How does a small protein grip a surface where greasy side chains sit right beside negative charges? That is the problem posed by this site on an SsgA family sporulation/cell division regulator. Its strands offer leucines and aromatic rings, which prefer to be buried, while its loops carry acids, which need water or a polar partner.

The target sequence: MHSTVQGHVVMNLVVSNELSFRIVVDLEYDPSDPYAVRFTFHLPGDAPVTWVFARELLLDGISRPTGEGDVHIHPVGGEELSDVCIVLHSPEGDALLRASAPPLIAFLTRADRLVPMGEELTGGELEAELADILKGCENAG

The starting binder, a nanobody: QLQLVESGGGLVQAGGSMRLSCAASRNIGYMPVGWHRQAPGKQRELVAKIQGDKIDYADSVKGRFTISRDNTKNTVYLQMNSLKVEDTAVYYCAARVPLSNGKYWGQGTQVTVSS

Folding the sequences together gives this model.
């Protein structure tokens, strides 16, 4: 059984200062792609749209302005910084989303429990090193 | 699935006015919506675009055309005043899907400005 971390959040798709639309966003972290998170945006009457980007970008963007490629995340919500703004760049224009930080933090906390930050490759590297050591032991015996 | 249906086109004398409508089959208030036109032998060009409160016009129509929307009726309008023969074209409504490159197009409505 492969464990994944799944979340569901409501975000606001910001159209103008006075106009936004609530949309459902599915969050997924899969240990088989351990550096990435997947956001699937559900738009009324259209096929869902999936964006994949670094888990670390999401974590850092909650605390300070952080960008990589077409994804930029920064905290908002006055002095409390209770929300995040996510900017997604595409050739046809930008999309601006606003989300509450606590559900994102909860998702990242669950993902960290499954695969801790900084340990994404440690299992594979360790297995490779152990295999080399065991090959040496076979020859000795 | 989204359907866009243009209406209101026809024949009009130069200097006259005409109002085009683009009726959507569902709520498109979150989408950028634009009017495009294609004159005979020309490339299709953007004429006006509306997204929320942000409105942009091609230079050739500024001051003469006004785009607006009524989200309660899922309809976008193009009010065309001081029409010129050069405005003769098929006018298309298009709505862009946010977060992706997808677009929906209407079938178009003919506007003919006679001198």

Residues are numbered sequentially along each chain, not by an antibody scheme. All structures and binding effects here are computed by a prediction model, not measured in a lab.

At the start, the binder's CDR1 loop sets R26 and Y30 against target D46. In CDR3, L99 sits among hydrophobic side chains and K103 pairs with target E92. Each step mutates the best design so far.

Following R96->G and N101->G in CDR3, the binder is predicted to bind more strongly. R96 had rested against target E92, which the glycine only grazes, and position 101 makes little contact either way. Binder K103 now lies against E92 too. The glycines may let the loop settle more comfortably, though neither can be credited alone. Both are kept.

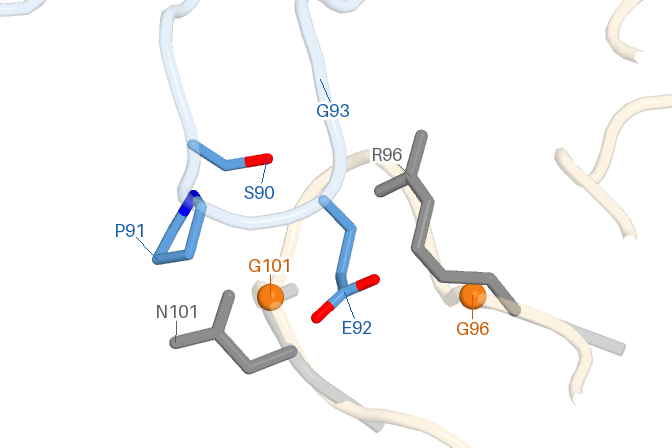
R96->G and N101->G near target S90, P91, E92 and G93, with old side chains gray, new ones orange and target residues blue. Dashes in these pictures mark polar contacts in a single prediction; the description keeps to bonds found in a majority of the models.

Predicted binding after P32->S in CDR1 and D56->N in CDR2 remains comparable. Proline and serine both merely brush target E92, and position 56 has no lasting contact, so there is little to gain or lose directly. Neither mutation is kept.

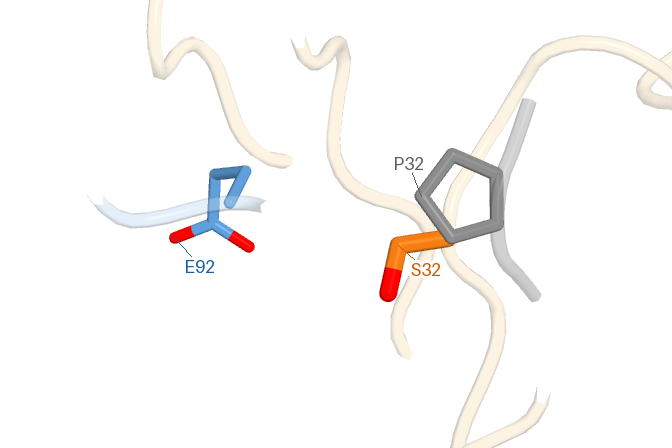
P32->S beside target E92.

The next mutation is K103->W, and the modelled hold is looser. Tryptophan still leans on target E92 but cannot replace lysine's salt bridge, and binder L99 loses contact with target L43. The positive charge probably matters here, and lysine stays.

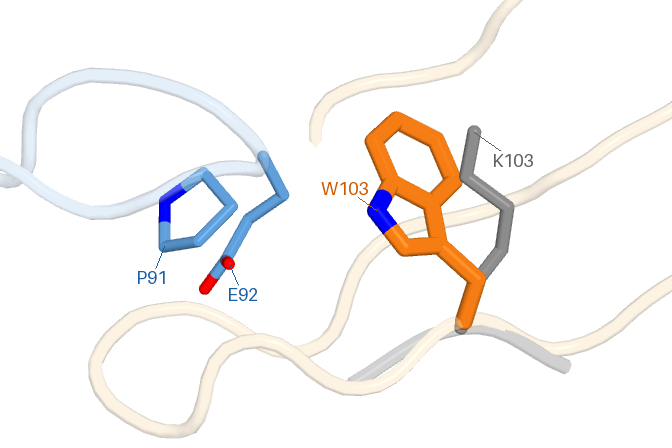
K103->W beside target P91 and E92.

With R26->I and P98->L, the complex is predicted to be about as tight as the best design so far. Isoleucine gives up the salt bridge to target D46 and a hydrogen bond to the P44 backbone, while leucine gains contact with target L13, G93 and A95. A loss and a gain may be cancelling. The pair is set aside.

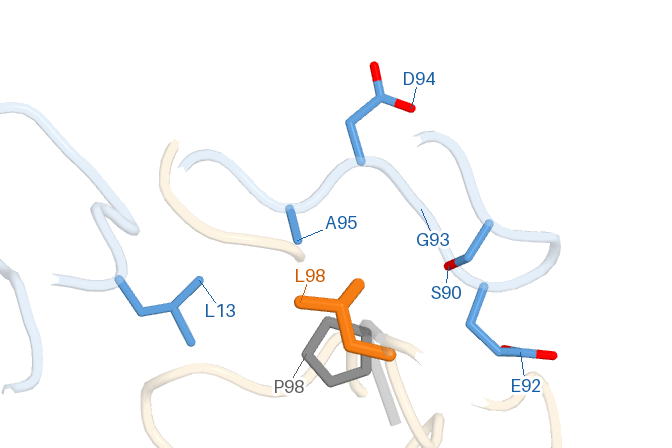
P98->L near target L13, G93 and A95.

As for V97->N in CDR3, the binder ends up binding better in the model. Both side chains only skim target L43, D46 and E92, but an amide plausibly suits those acidic neighbors better than a greasy valine. Binder P98 also gains contact with target A95, although Y30 loses a hydrogen bond to the target's P44 backbone. N97 is carried forward.

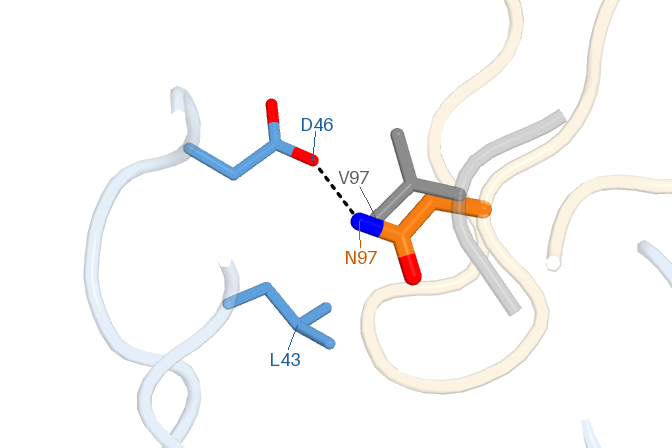
V97->N near target L43 and D46.

Following R26->G and G101->R, predicted binding is far weaker. The new arginine lies against target W51 and S90 and forms a salt bridge with D70. Meanwhile target D46 loses both its salt bridge to R26 and its hydrogen bond to binder Y30. The cost could come from deserting that acid, crowding CDR3, or both. The mutations are dropped.

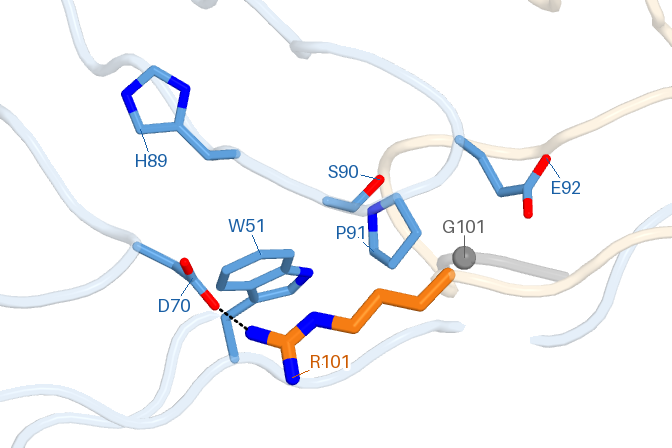
G101->R near target W51, D70 and S90.

Computed binding after N97->T and Y104->K deteriorates sharply. Neither CDR3 position has much contact before or after, but the salt bridge between binder K103 and target E92 disappears. The damage may therefore be indirect, through a shift in the loop. Neither is retained.

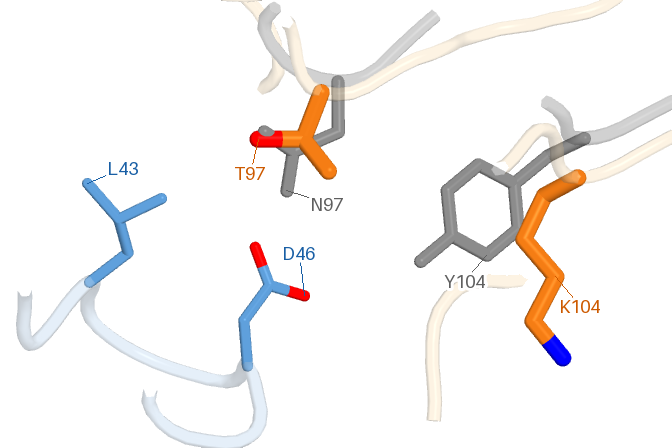
N97->T and Y104->K with target L43 and D46.

The next step pairs L99->Y with G101->R, and the expected hold is far looser. Leucine had nestled among target F41, L43, V49 and A95, with a backbone hydrogen bond to target W51. The variant cannot be placed reliably, so its contacts are unknown. Tyrosine may be too large for that pocket, but the arginine could also be responsible. Both are discarded.

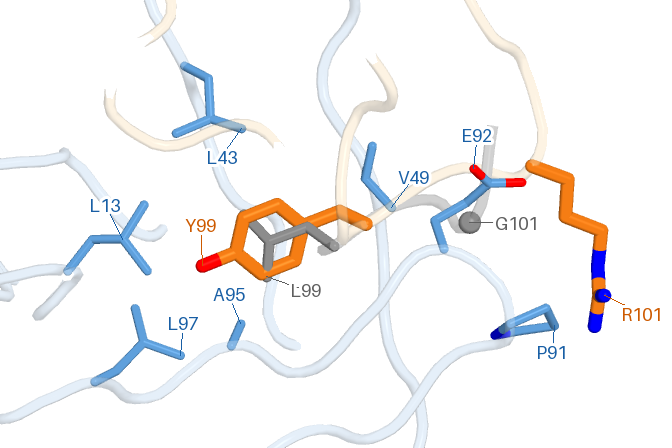
L99->Y and G101->R with target L43, V49, P91 and A95.

The S100->D and G101->Y variant is predicted to bind much less tightly than the best design so far. Position 100 still touches target V49, tyrosine meets target S90 and P91, and binder K49 and Q51 gain hydrogen bonds to the target backbone. These contacts do not explain the drop. An added acid near an acidic surface, or the loss of glycine's flexibility, might. S100 and G101 stay.

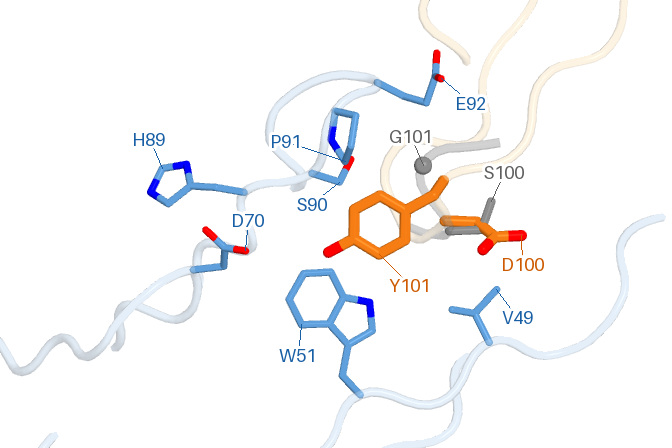
S100->D and G101->Y near target V49, S90 and P91.

As for L99->Q, the binder ends up binding far worse in the model. Again, no dependable bound arrangement emerges, and this time only one residue has changed. Glutamine is close to leucine in size but polar, which suggests that the pocket at target F41 and L43 needs a hydrophobic occupant. Leucine remains.

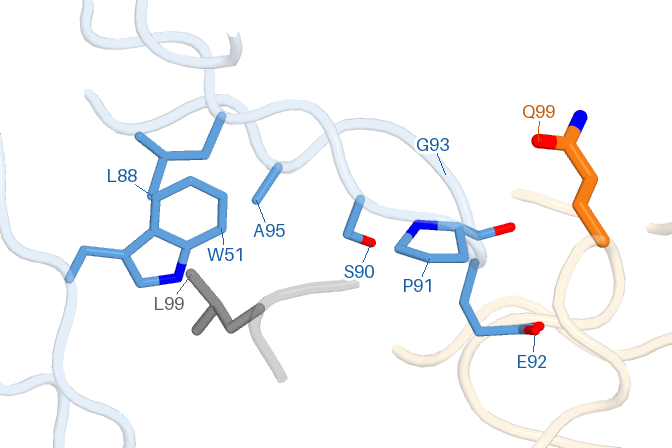
L99->Q, laid onto the earlier design's pose, near target W51, L88 and A95.

Following G29->Y in CDR1 and Y104->R, the binder is expected to bind more weakly. The new tyrosine reaches target F21, while arginine loses Y104's faint contact with target D46. Both variants with a positive charge at 104 have now fared poorly, though each carried a second mutation. This pair is left behind.

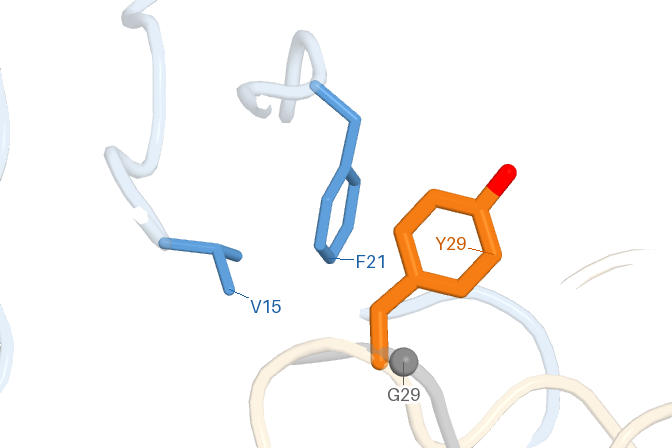
G29->Y near target V15 and F21.

Predicted binding after G96->L and P98->V falls steeply. Leucine presses on target E92, where binder K103 loses its close packing. Valine touches target D94 and A95, but the backbone hydrogen bond from position 98 to target S90 is gone. Bulk at 96 may compete with K103 for space, as the original arginine may have done. Neither mutation is adopted.

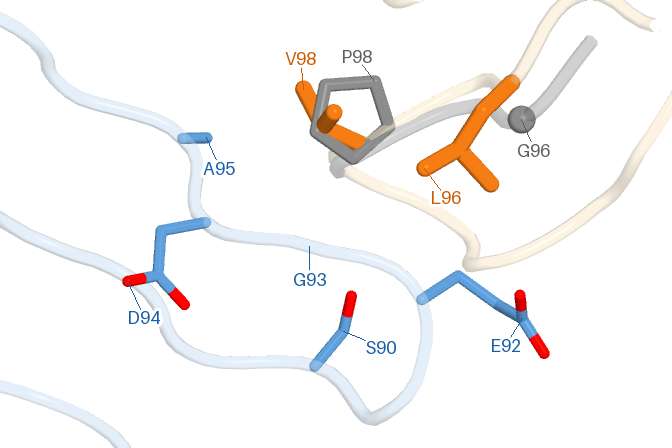
G96->L and P98->V near target S90, E92, D94 and A95.

Next come P32->Y in CDR1 and Q51->Y in CDR2, and the modelled hold is tighter. The old residues hardly reached the target. Now Y32 lies on target G93 and hydrogen-bonds to the D94 backbone, while Y51 covers target V15. The two rings appear to widen the interface enough to outweigh a lost contact between binder L99 and target V49. Both are kept.

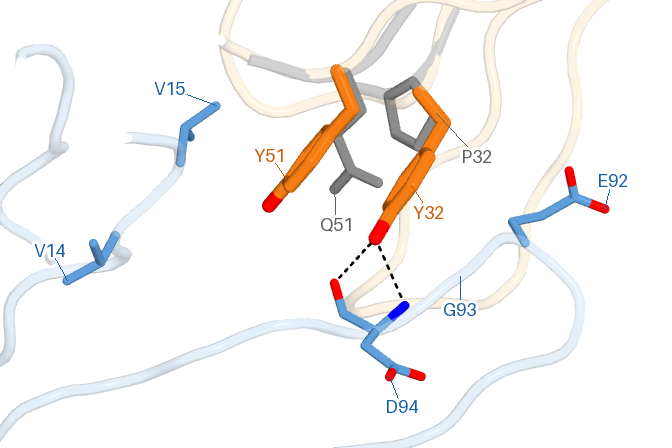
P32->Y and Q51->Y near target V15, G93 and D94.

With G52->D in CDR2 and G102->Y in CDR3, the computed complex is far less tight than the best design so far. Aspartate touches target V15 and hydrogen-bonds to S16, and tyrosine meets target E92. But binder Y32 loses its hold on target G93 and D94, and P98 its hydrogen bond to target S90. The new contacts seem to displace more useful ones, and both glycines stay.

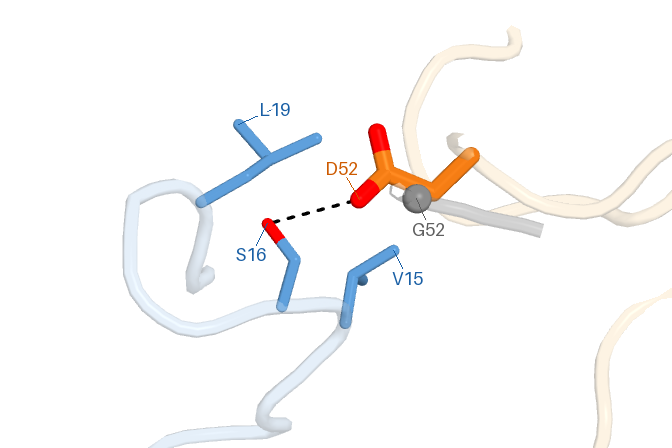
G52->D near target V15, S16 and L19.

As for P98->I and G102->A, predicted binding ends up worse. Isoleucine keeps the backbone bond to target S90 and spreads over G93, D94 and A95, while alanine makes no stable contact. Binder Y32 trades G93 and D94 for a hydrogen bond to target E92, and Y30 slips off target L13. Isoleucine may be intruding on Y32's space. The pair is dropped.

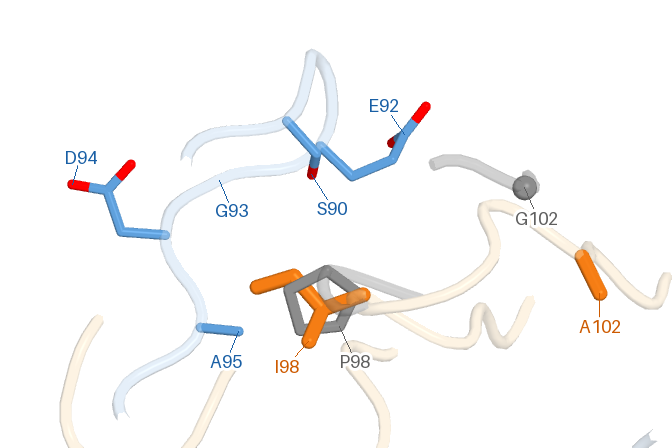
P98->I and G102->A near target S90, G93, D94 and A95.

Following G102->K and K103->R, the binder is predicted to bind more strongly. The contacts do not show why: position 102 still only grazes target E92, and arginine keeps lysine's packing and salt bridge there. Extra positive charge near an acidic loop could help, as could arginine's broader hydrogen-bonding group. Both go forward.

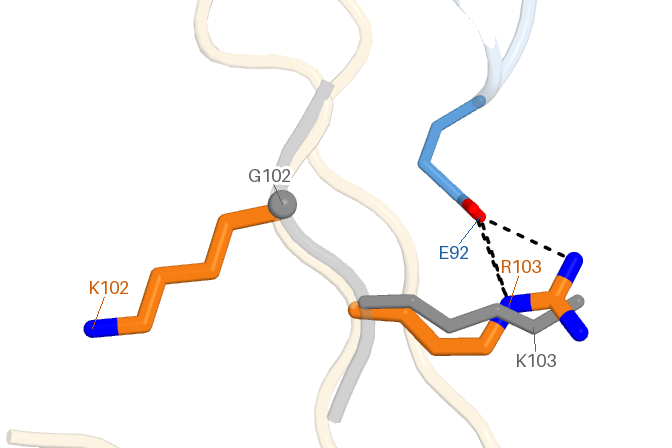
G102->K and K103->R beside target E92.

Modelled binding after Y30->S and R103->T deteriorates. Serine keeps contact with target F21 but loses tyrosine's reach to L13, L43 and D46. Threonine hydrogen-bonds to target E92 in place of a salt bridge. Either loss could account for the result, and neither mutation is kept.

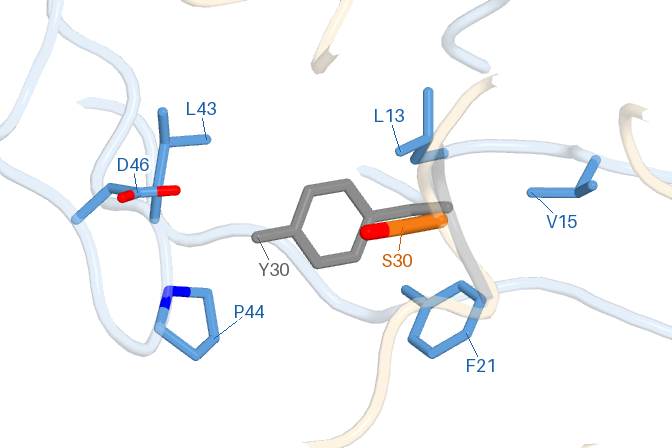
Y30->S near target L13, F21, L43 and D46.

The next mutation is Y51->L, and the predicted hold is looser. Leucine still covers target V15, yet binder Y32 loses its contacts with target G93 and D94. This suggests that the ring at 51 also helps position Y32. The tyrosine stays.

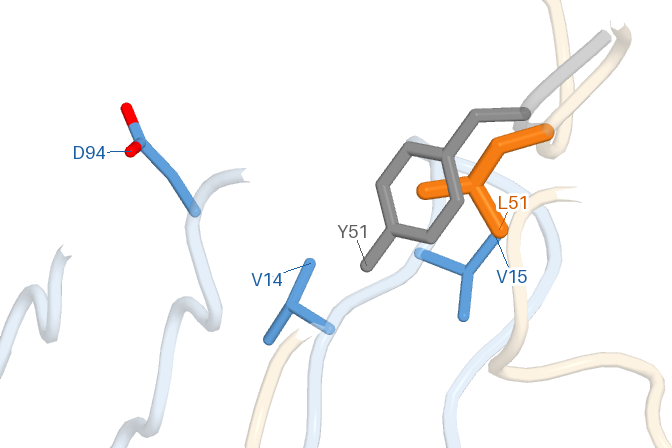
Y51->L near target V14, V15 and D94.

The best design overall carries P32->Y, Q51->Y, R96->G, V97->N, N101->G, G102->K and K103->R. It is predicted to bind far better than the start, and its interface is modelled with confidence.

Its sequence: QLQLVESGGGLVQAGGSMRLSCAASRNIGYMYVGWHRQAPGKQRELVAKIYGDKIDYADSVKGRFTISRDNTKNTVYLQMNSLKVEDTAVYYCAAGNPLSGKRYWGQGTQVTVSS

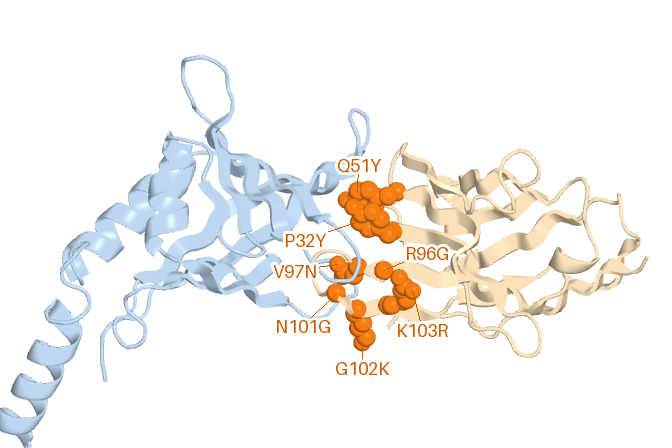
The whole final complex, with the target pale blue, the binder pale orange and side chains that differ from the start as orange spheres.

So what does this target want? The predictions favor a hydrophobic anchor flanked by partners for its acids. The anchor is binder L99, set against target F41, L43 and A95, with backbone hydrogen bonds from L99 to target W51 and from P98 to target S90. On one side, target D46 is met by a positive R26 and by hydrogen bonds from N97 and Y30, whose ring also covers target L13, F21 and L43. On the other, target E92 is best served by a positive residue at binder position 103, ideally arginine with lysine at 102. Tyrosines at binder positions 32 and 51 extend the interface to target G93, D94 and V15, apparently as a pair.

The predictions disfavor a polar residue at 99, an uncharged one at 103, and leucine in place of the ring at 51. They also lean toward glycine at 52, 96 and 101 and against a positive charge at 104, though that evidence comes from paired mutations. Above all, they warn against adding bulk just to touch more of the target, because here a new contact often comes at the expense of an existing one.